# Minibinder variants against the putative pre-16S rRNA nuclease of Mycoplasma pneumoniae

Target sequence: MQYILGIDFGLKRIGTALVNTIDRFPSPFRVFAVQNNLQQAVNTLFKDLKQAGYELVQIVIGFPHFHYQSSIQVSIHKFVELIKTRFNVPVTLIDESGTTSEVKANLQELGLKNRTFKKAKDTLAATLILERFLNQQKPN

Starting binder: MHVSLDTLMLVMFTVVAQEHLDVTSPREKEELKEYFEKFWRRYGRRLSRRVRRQVQRLYDEAIG

The predicted pose of the binder on its target:
Amino acid sequence: MQYILGIDFGLKRIGTALVNTIDRFPSPFRVFAVQNNLQQAVNTLFKDLKQAGYELVQIVIGFPHFHYQSSIQVSIHKFVELIKTRFNVPVTLIDESGTTSEVKANLQELGLKNRTFKKAKDTLAATLILERFLNQQKPN
Amino acid sequence: MHVSLDTLMLVMFTVVAQEHLDVTSPREKEELKEYFEKFWRRYGRRLSRRVRRQVQRLYDEAIG
Repeated sequence: MQYILGIDFGLKRIGTALVNTIDRFPSPFRVFAVQNNLQQAVNTLFKDLKQAGYELVQIVIGFPHFHYQSSIQVSIHKFVELIKTRFNVPVTLIDESGTTSEVKANLQELGLKNRTFKKAKDTLAATLILERFLNQQKPN
Repeated sequence: MHVSLDTLMLVMFTVVAQEHLDVTSPREKEELKEYFEKFWRRYGRRLSRRVRRQVQRLYDEAIG
């Protein structure tokens, strides 16, 4: 069974989701703490995916739209290179503009505890990144 | 721009299940189990068959 991995990159946490290439329903996977070691976070992600038996054919990473370069843009480019090196599959960047506000609004309606809210935010963002990617690729 | 109830609940249940696996305190584990079950009682019947099965699998693997 082949999968596509969706990633919501952040400086502190990395949210992830998976969709198999047969079904069209993205599901959340895990949140990974960066802890000032991006290489270690990438290595942990790789290990967890292999241990769970997921075979990837593509990785999709959300990319925030900025008019100016920022520290997150520098960090996301480094992250993309680490991912390409570790996984050896195609990597696609997708615009995630507007996703943060939509995610926050939907989760606030549930009244989640703070700890749950933070992790749900990251994994929902990754899930929506995959949904956006799939919608762009499907002919109607 | 609409996020379905299915997606919201699957995300929430997945996060709670993962928190249950991560904590070591029996008290925290019981609190997360009750939290999962509370949301299941409130929302479970409104979820699609696919998501309900995924949530039940999450419970069995992480909490049960």

Binding was never measured; every structure and effect described here is a computational prediction.

## 1. R50E

With R50E, the modelled interaction became much weaker than in the parent (the best design so far, here the starting binder). Binder R50, in helix 3, had rested against target F25, whereas the mutant could not be placed reliably. Arginine's long, flat-ended cation may suit an aromatic ring better than a shorter acid does.

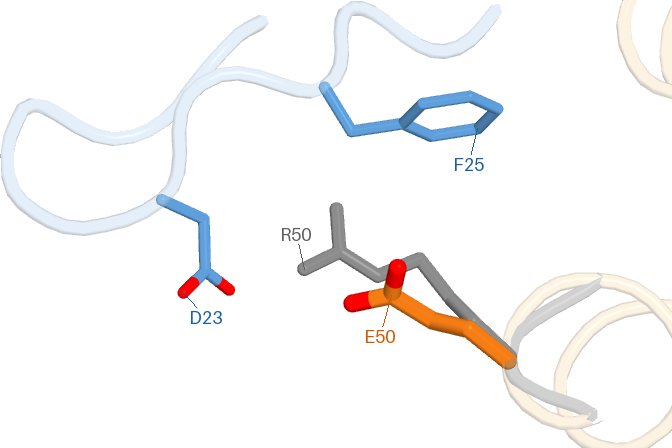
R50E superimposed on the parent near target D23 and F25, with the old side chain in gray, the new one in orange and target residues in blue. Here and below, any dashes link polar atoms that lie close in one sampled model; the discussion ignores those that don't recur across predictions.

## 2. E19L + R50K

Predicted affinity fell sharply for E19L + R50K, and the binding mode became uncertain. In the parent, binder E19 in helix 1 lay against target R115 and K119 and hydrogen-bonded to T116. Leucine cannot form that bond, while lysine at binder position 50 keeps the charge but lacks arginine's flat group beside target F25. The two effects could not be separated.

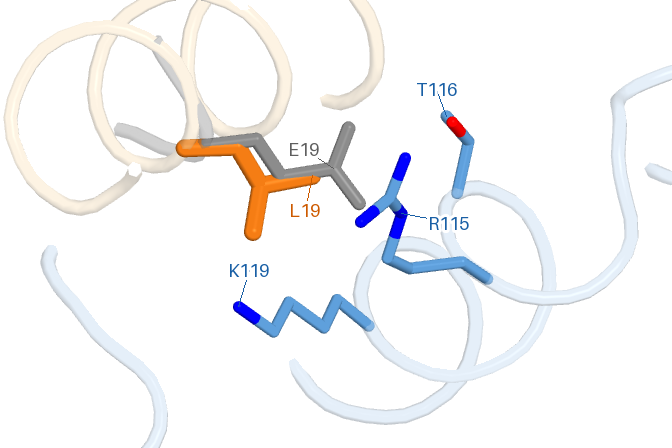
E19L superimposed on the parent, with target R115, T116 and K119.

## 3. K38R

K38R made the modelled interaction stronger, and this mutant became the parent. Neither lysine nor arginine at this position in binder helix 2 held a consistent contact with the target, so the contacts did not explain the gain.

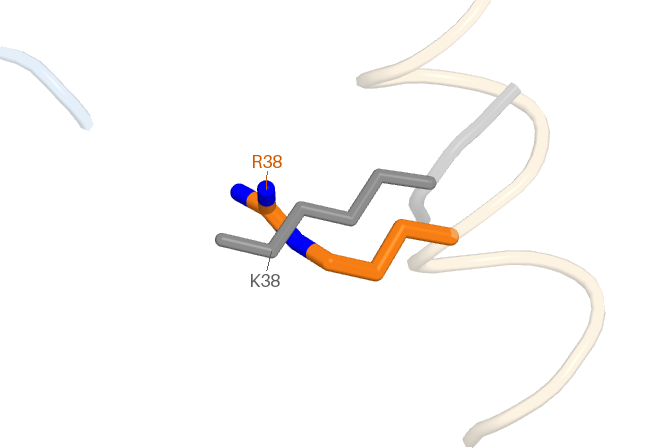
K38R, with no target residue near enough to be drawn.

## 4. E19L + E34A

The E19L + E34A mutant showed a large fall in predicted affinity and had no dependable placement. In the current parent, binder E19 lay along target R115 and formed a salt bridge with it, which leucine cannot do. Binder E34, in helix 2, had no persistent target contact. Either change, or their combination, could have been responsible.

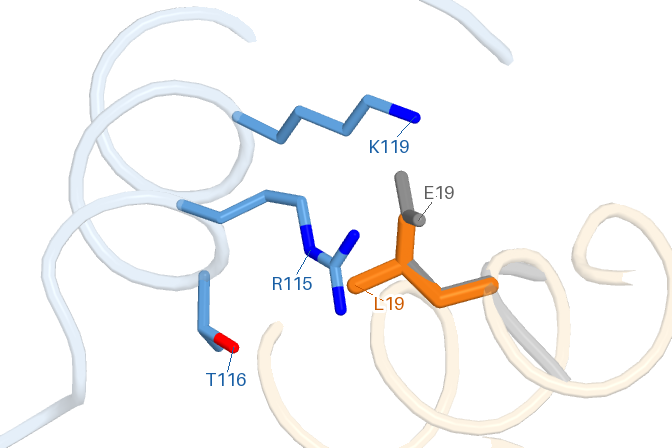
E19L overlaid on the parent beside target R115, T116 and K119.

## 5. E31D

E31D weakened the modelled interaction. The change kept the negative charge in binder helix 2 but shortened the side chain by a methylene group. Neither residue steadily engaged the target, leaving the loss without a direct explanation.

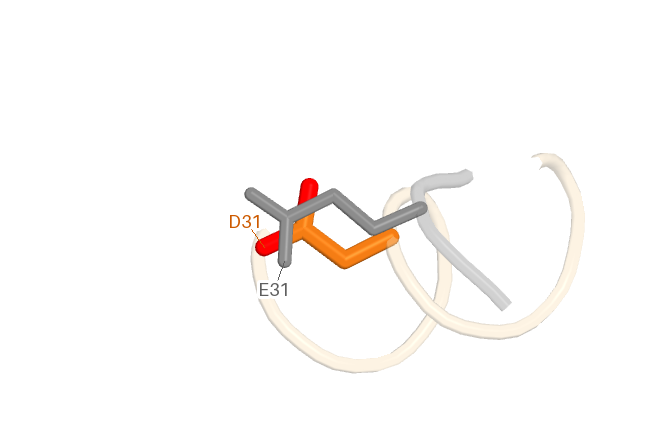
E31D, with no target residue within drawing range.

## 6. F39L

After F39L, predicted affinity fell steeply. Binder F39, in helix 2, had leaned on target L112, but leucine made no lasting contact, and the hydrogen bond from binder Q54 to target S27 also disappeared. Binder M12 and Y43 now met target L110, and binder E31 formed a salt bridge with target K113, but these did not compensate. The larger aromatic ring probably reached this hydrophobic patch better.

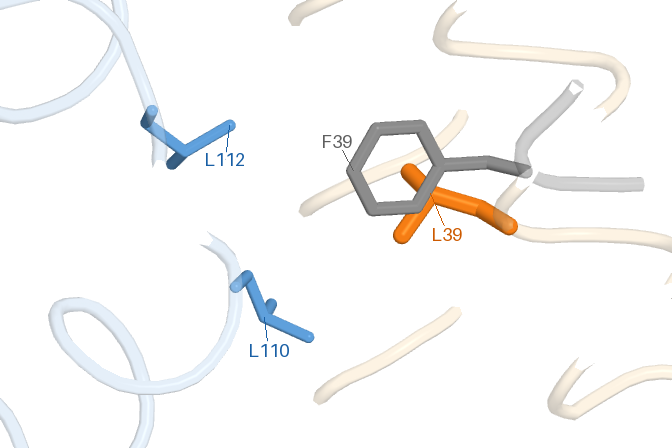
F39L beside target L110 and L112.

## 7. M1H + V15D

M1H + V15D left the modelled interaction much weaker, with no trustworthy arrangement of the complex. Binder M1, in the N-terminal loop, had touched target E102. Binder V15, in helix 1, had nestled against target T116, K119 and A120. Burying a carboxylate in place of valine is usually costly, which made V15D a plausible cause, although it was not tested alone.

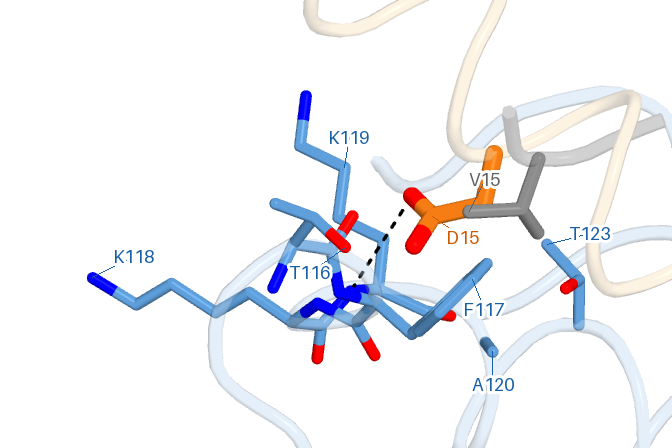
V15D with target T116, F117, K118, K119, A120 and T123.

## 8. E19D

Predicted affinity fell markedly with E19D. Binder E19 had lain against target R115 and paired with its charge; aspartate formed salt bridges with both R115 and K119 and a hydrogen bond to T116. Elsewhere, binder Y35 lost its contacts with target K113 and binder F39 left target L112, while binder L8, M12 and F39 gained contact with target L110. The shorter side chain may have drawn the binder into a less favorable position despite the added polar bonds.

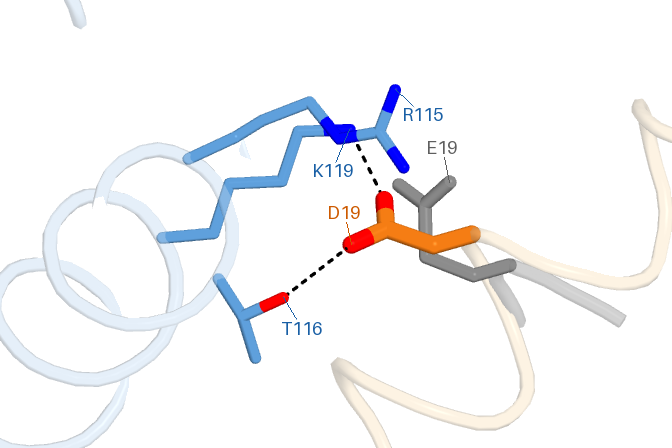
E19D among target R115, T116 and K119.

## 9. T7R + M9F

For T7R + M9F, the modelled interaction was far weaker and the binder's position was unresolved. Both changes lay in helix 1, where T7 had only grazed target L124, T127 and E131, and M9 had contacted target L110. A long arginine or a rigid phenyl ring may have crowded this face of the helix, even though arginine could in principle pair with target E131.

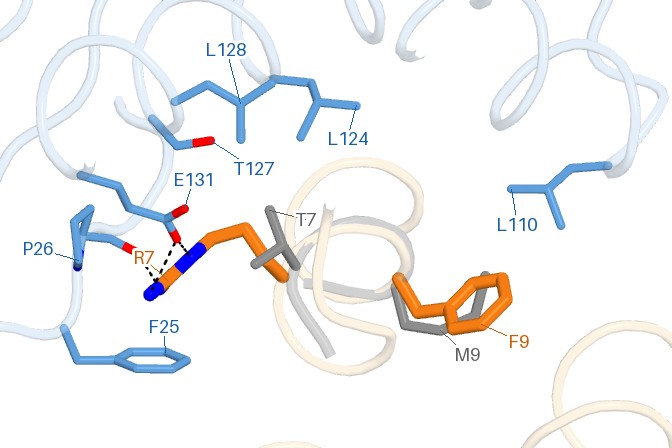
T7R and M9F with target F25, P26, L110, L124, T127, L128 and E131.

## 10. V11Y + V51L

V11Y + V51L caused a steep fall in predicted affinity, and no reliable binding mode emerged. Binder V11, in helix 1, had fitted among target P28, A120 and L124, while binder V51, in helix 3, had met target F25. Tyrosine was probably too large for the space occupied by V11, but a contribution from V51L could not be excluded.

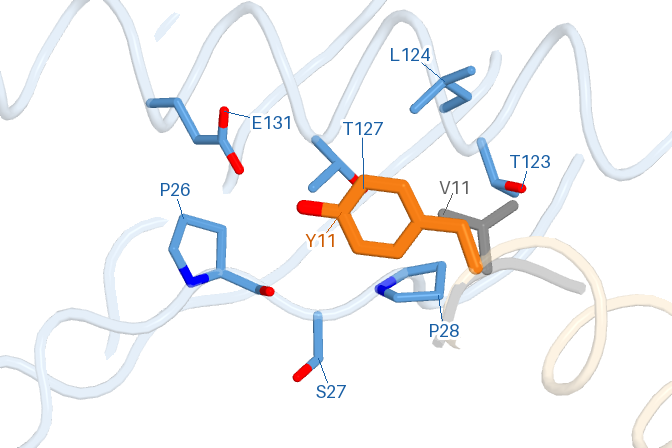
V11Y overlaid on the parent near target P26, S27, P28, T123, L124, T127 and E131.

## 11. H2F + M9I

The modelled interaction became much weaker with H2F + M9I, and the complex was poorly defined. Binder H2, in the N-terminal loop, had only brushed target E102. At binder position 9, which contacted target L110, β-branched isoleucine is less flexible than methionine and less favorable in a helix. Both position 9 substitutions had come with a second change, so neither showed that methionine was required.

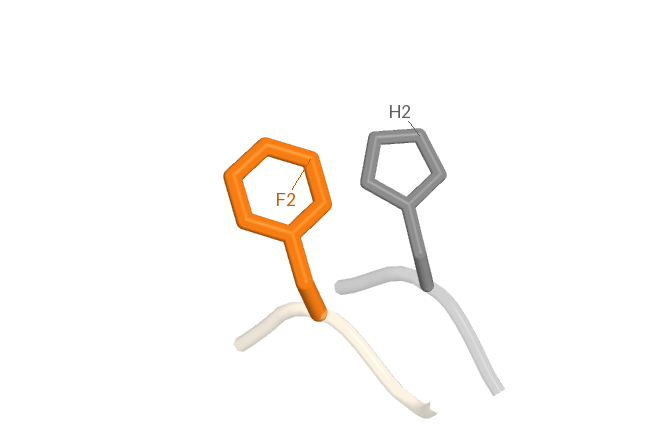
H2F, with no target residue close enough to appear.

## 12. Q54N

With Q54N, predicted affinity fell a long way and the binder could not be positioned with confidence. Binder Q54, in helix 3, had hydrogen-bonded to target S27. Asparagine carries the same amide on a shorter side chain, so it may have been unable to reach the serine.

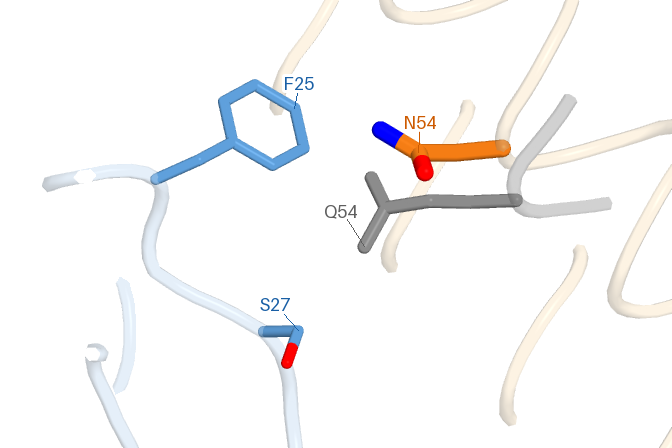
Q54N beside target F25 and S27.

## 13. M1Q + Y35T

Predicted affinity rose with M1Q + Y35T, and both changes were carried forward. Where binder M1 had rested against target E102, Q1 made a backbone hydrogen bond to it. Binder Y35, in helix 2, had contacted target K113 and T116 and hydrogen-bonded to the K113 backbone; threonine kept none of this. Meanwhile, binder L8 gained contact with target L107 and L110, and binder M12 with target L110. Closer seating of helix 1 may have outweighed the loss of the tyrosine, but neither change could be credited alone.

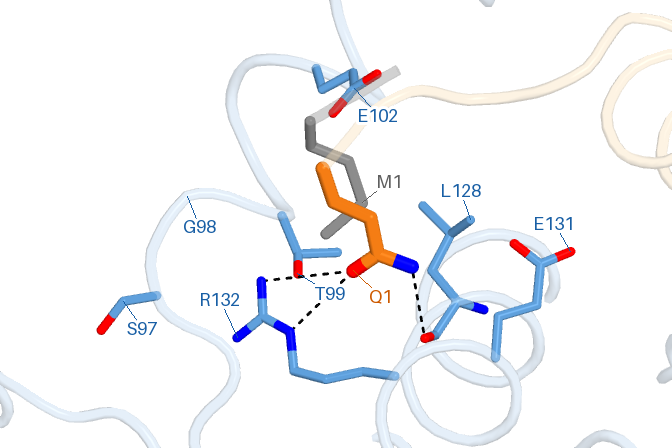
M1Q with target S97, G98, T99, E102, L128, E131 and R132.

## 14. D6W

D6W greatly weakened the modelled interaction and left the binder's placement in doubt. Binder D6, early in helix 1, had no regular target contact, so lost contacts did not account for the result. Tryptophan may have introduced crowding, or removed a negative charge that stabilized the helix's N-terminal end.

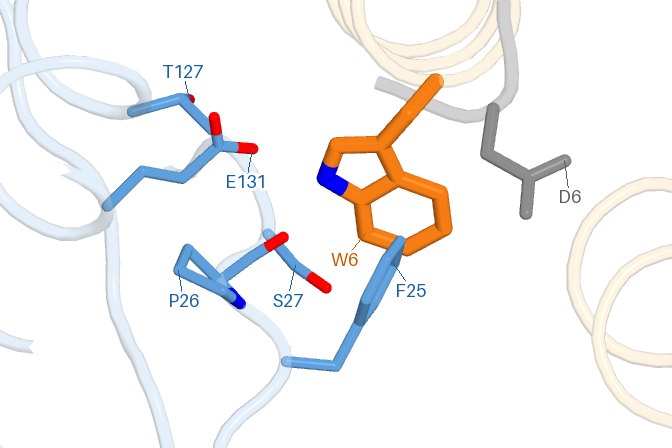
D6W superimposed on the parent near target F25, P26, S27, T127 and E131.

## 15. V3I + M12V

V3I + M12V strengthened the modelled interaction, and the mutant became the new parent. Binder V3, in the N-terminal loop, had contacted target E102, N106 and L128, with a backbone hydrogen bond to E102. Isoleucine gave up that bond and the N106 contact, but kept touching E102 and L128 and reached target V103 and L124. In helix 1, binder V12 retained the contact of M12 with target L112 but not L110, and binder M9 also left L110. Better hydrophobic filling by I3 was a plausible explanation, though the changes were not tested separately.

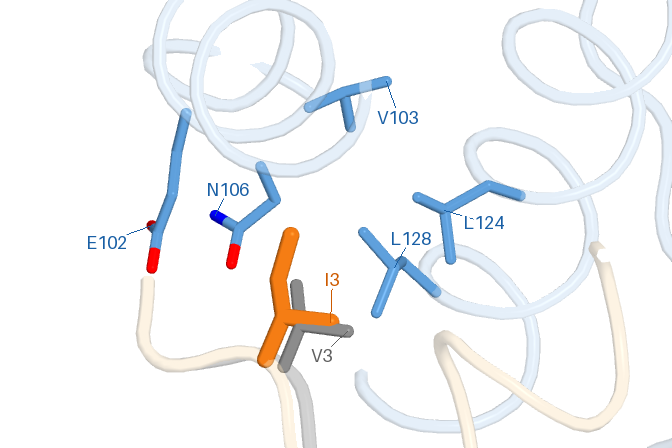
V3I among target E102, V103, N106, L124 and L128.

## 16. E19L + S25D

Predicted affinity was essentially unchanged by E19L + S25D, and the parent was retained. Binder E19 had formed a salt bridge with target R115 and a hydrogen bond to T116, while lying against T116 and K119. Leucine replaced these with nonpolar contacts to the same residues. Binder position 25, in a loop, stayed clear of the target as either serine or aspartate. Packing may therefore have substituted for charge pairing here, unlike in the earlier E19L mutants, which had different parents and accompanying changes.

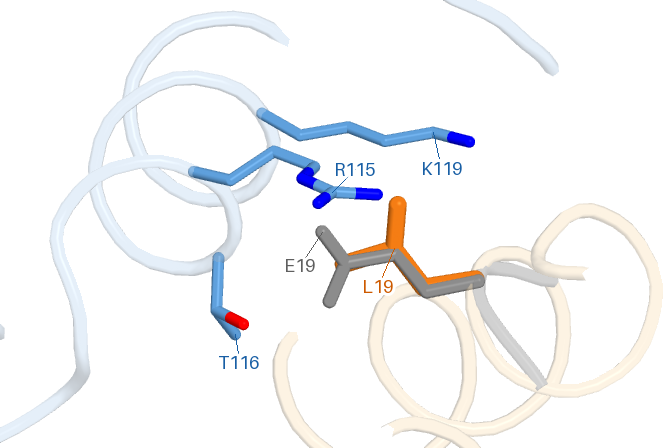
E19L with target R115, T116 and K119.

## 17. Q1E + D22Q

With Q1E + D22Q, the modelled interaction remained about as strong, and neither change was kept. The hydrogen bond that binder Q1 now made to target R132 became a salt bridge. Conversely, the salt bridge from binder D22, in helix 1, to target K119 became a hydrogen bond. The effects may have cancelled, or both sites may simply accept either kind of polar partner.

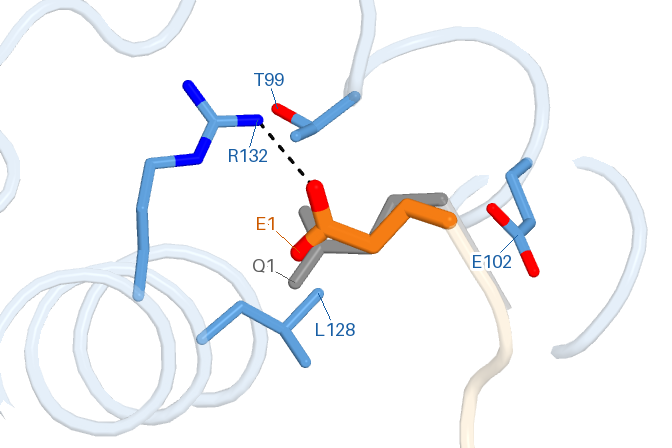
Q1E near target T99, E102, L128 and R132.

## 18. E19S + E31L

E19S + E31L produced a large fall in predicted affinity. Serine at binder position 19 lost the glutamate's interactions with target R115 and T116 and only skimmed K119. Binder E31, which in this parent formed a salt bridge with target K113, became a leucine that scarcely reached it. The salt bridge between binder D22 and target K119 also vanished, although binder M9 regained target L110. The combined loss of packing and charge pairing along this basic stretch probably explained the result.

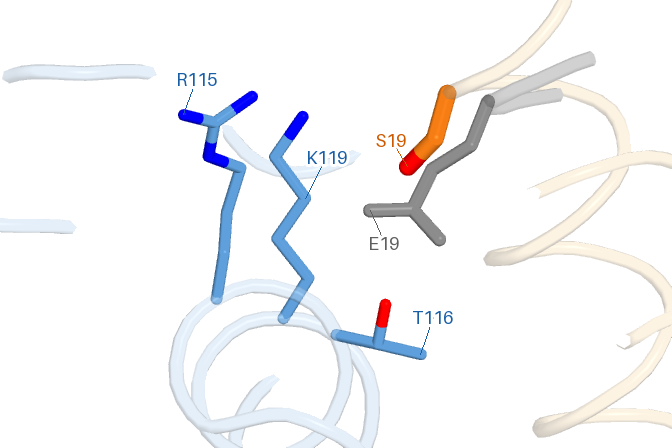
E19S beside target R115, T116 and K119.

## Final design and target preferences

The best design was the mutant from section 15, carrying M1Q + V3I + M12V + Y35T + K38R. Its modelled interaction was much stronger than that of the starting binder, and its interface was predicted with confidence.

Final binder: QHISLDTLMLVVFTVVAQEHLDVTSPREKEELKETFERFWRRYGRRLSRRVRRQVQRLYDEAIG

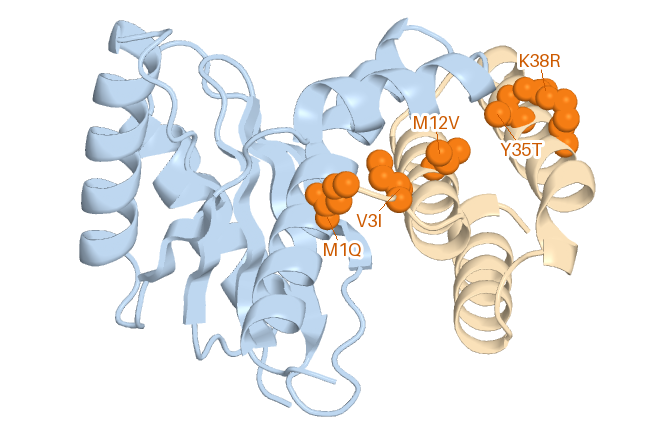
The whole final complex, with the target in pale blue, the binder in pale orange and side chains that differ from the start as orange spheres.

The predictions favored a closely fitted hydrophobic center. Binder I3 lay against target V103, L124 and L128, binder L8 against target L107 and L110, and binder L10 and T14 against target P28. The compact binder valines V11 and V15 flanked target A120. Binder V12 and F39 covered target L112, with F39 and Y43 reaching target L110; phenylalanine was preferred to leucine at position 39.

Around this center, the predictions favored side chains with enough reach: binder R50 beside target F25, and binder Q54 bonded to target S27. Acidic binder residues E19, D22 and E31 paired with target R115, K119 and K113, respectively, while binder Q1, T7 and Q18 hydrogen-bonded to target R132, E131 and the F29 backbone. Glutamate was the most dependable choice at binder position 19, with leucine tolerated in only one setting. Arginine was preferred at binder position 38 for reasons the contacts did not reveal.

The predictions disfavored shortening binder E19, E31, F39 or Q54, reversing the charge at position 50, and placing tryptophan at position 6. On the less certain evidence of paired changes, they also argued against bulky residues at binder positions 7 and 11, phenylalanine or isoleucine at position 9, and an acid at position 15.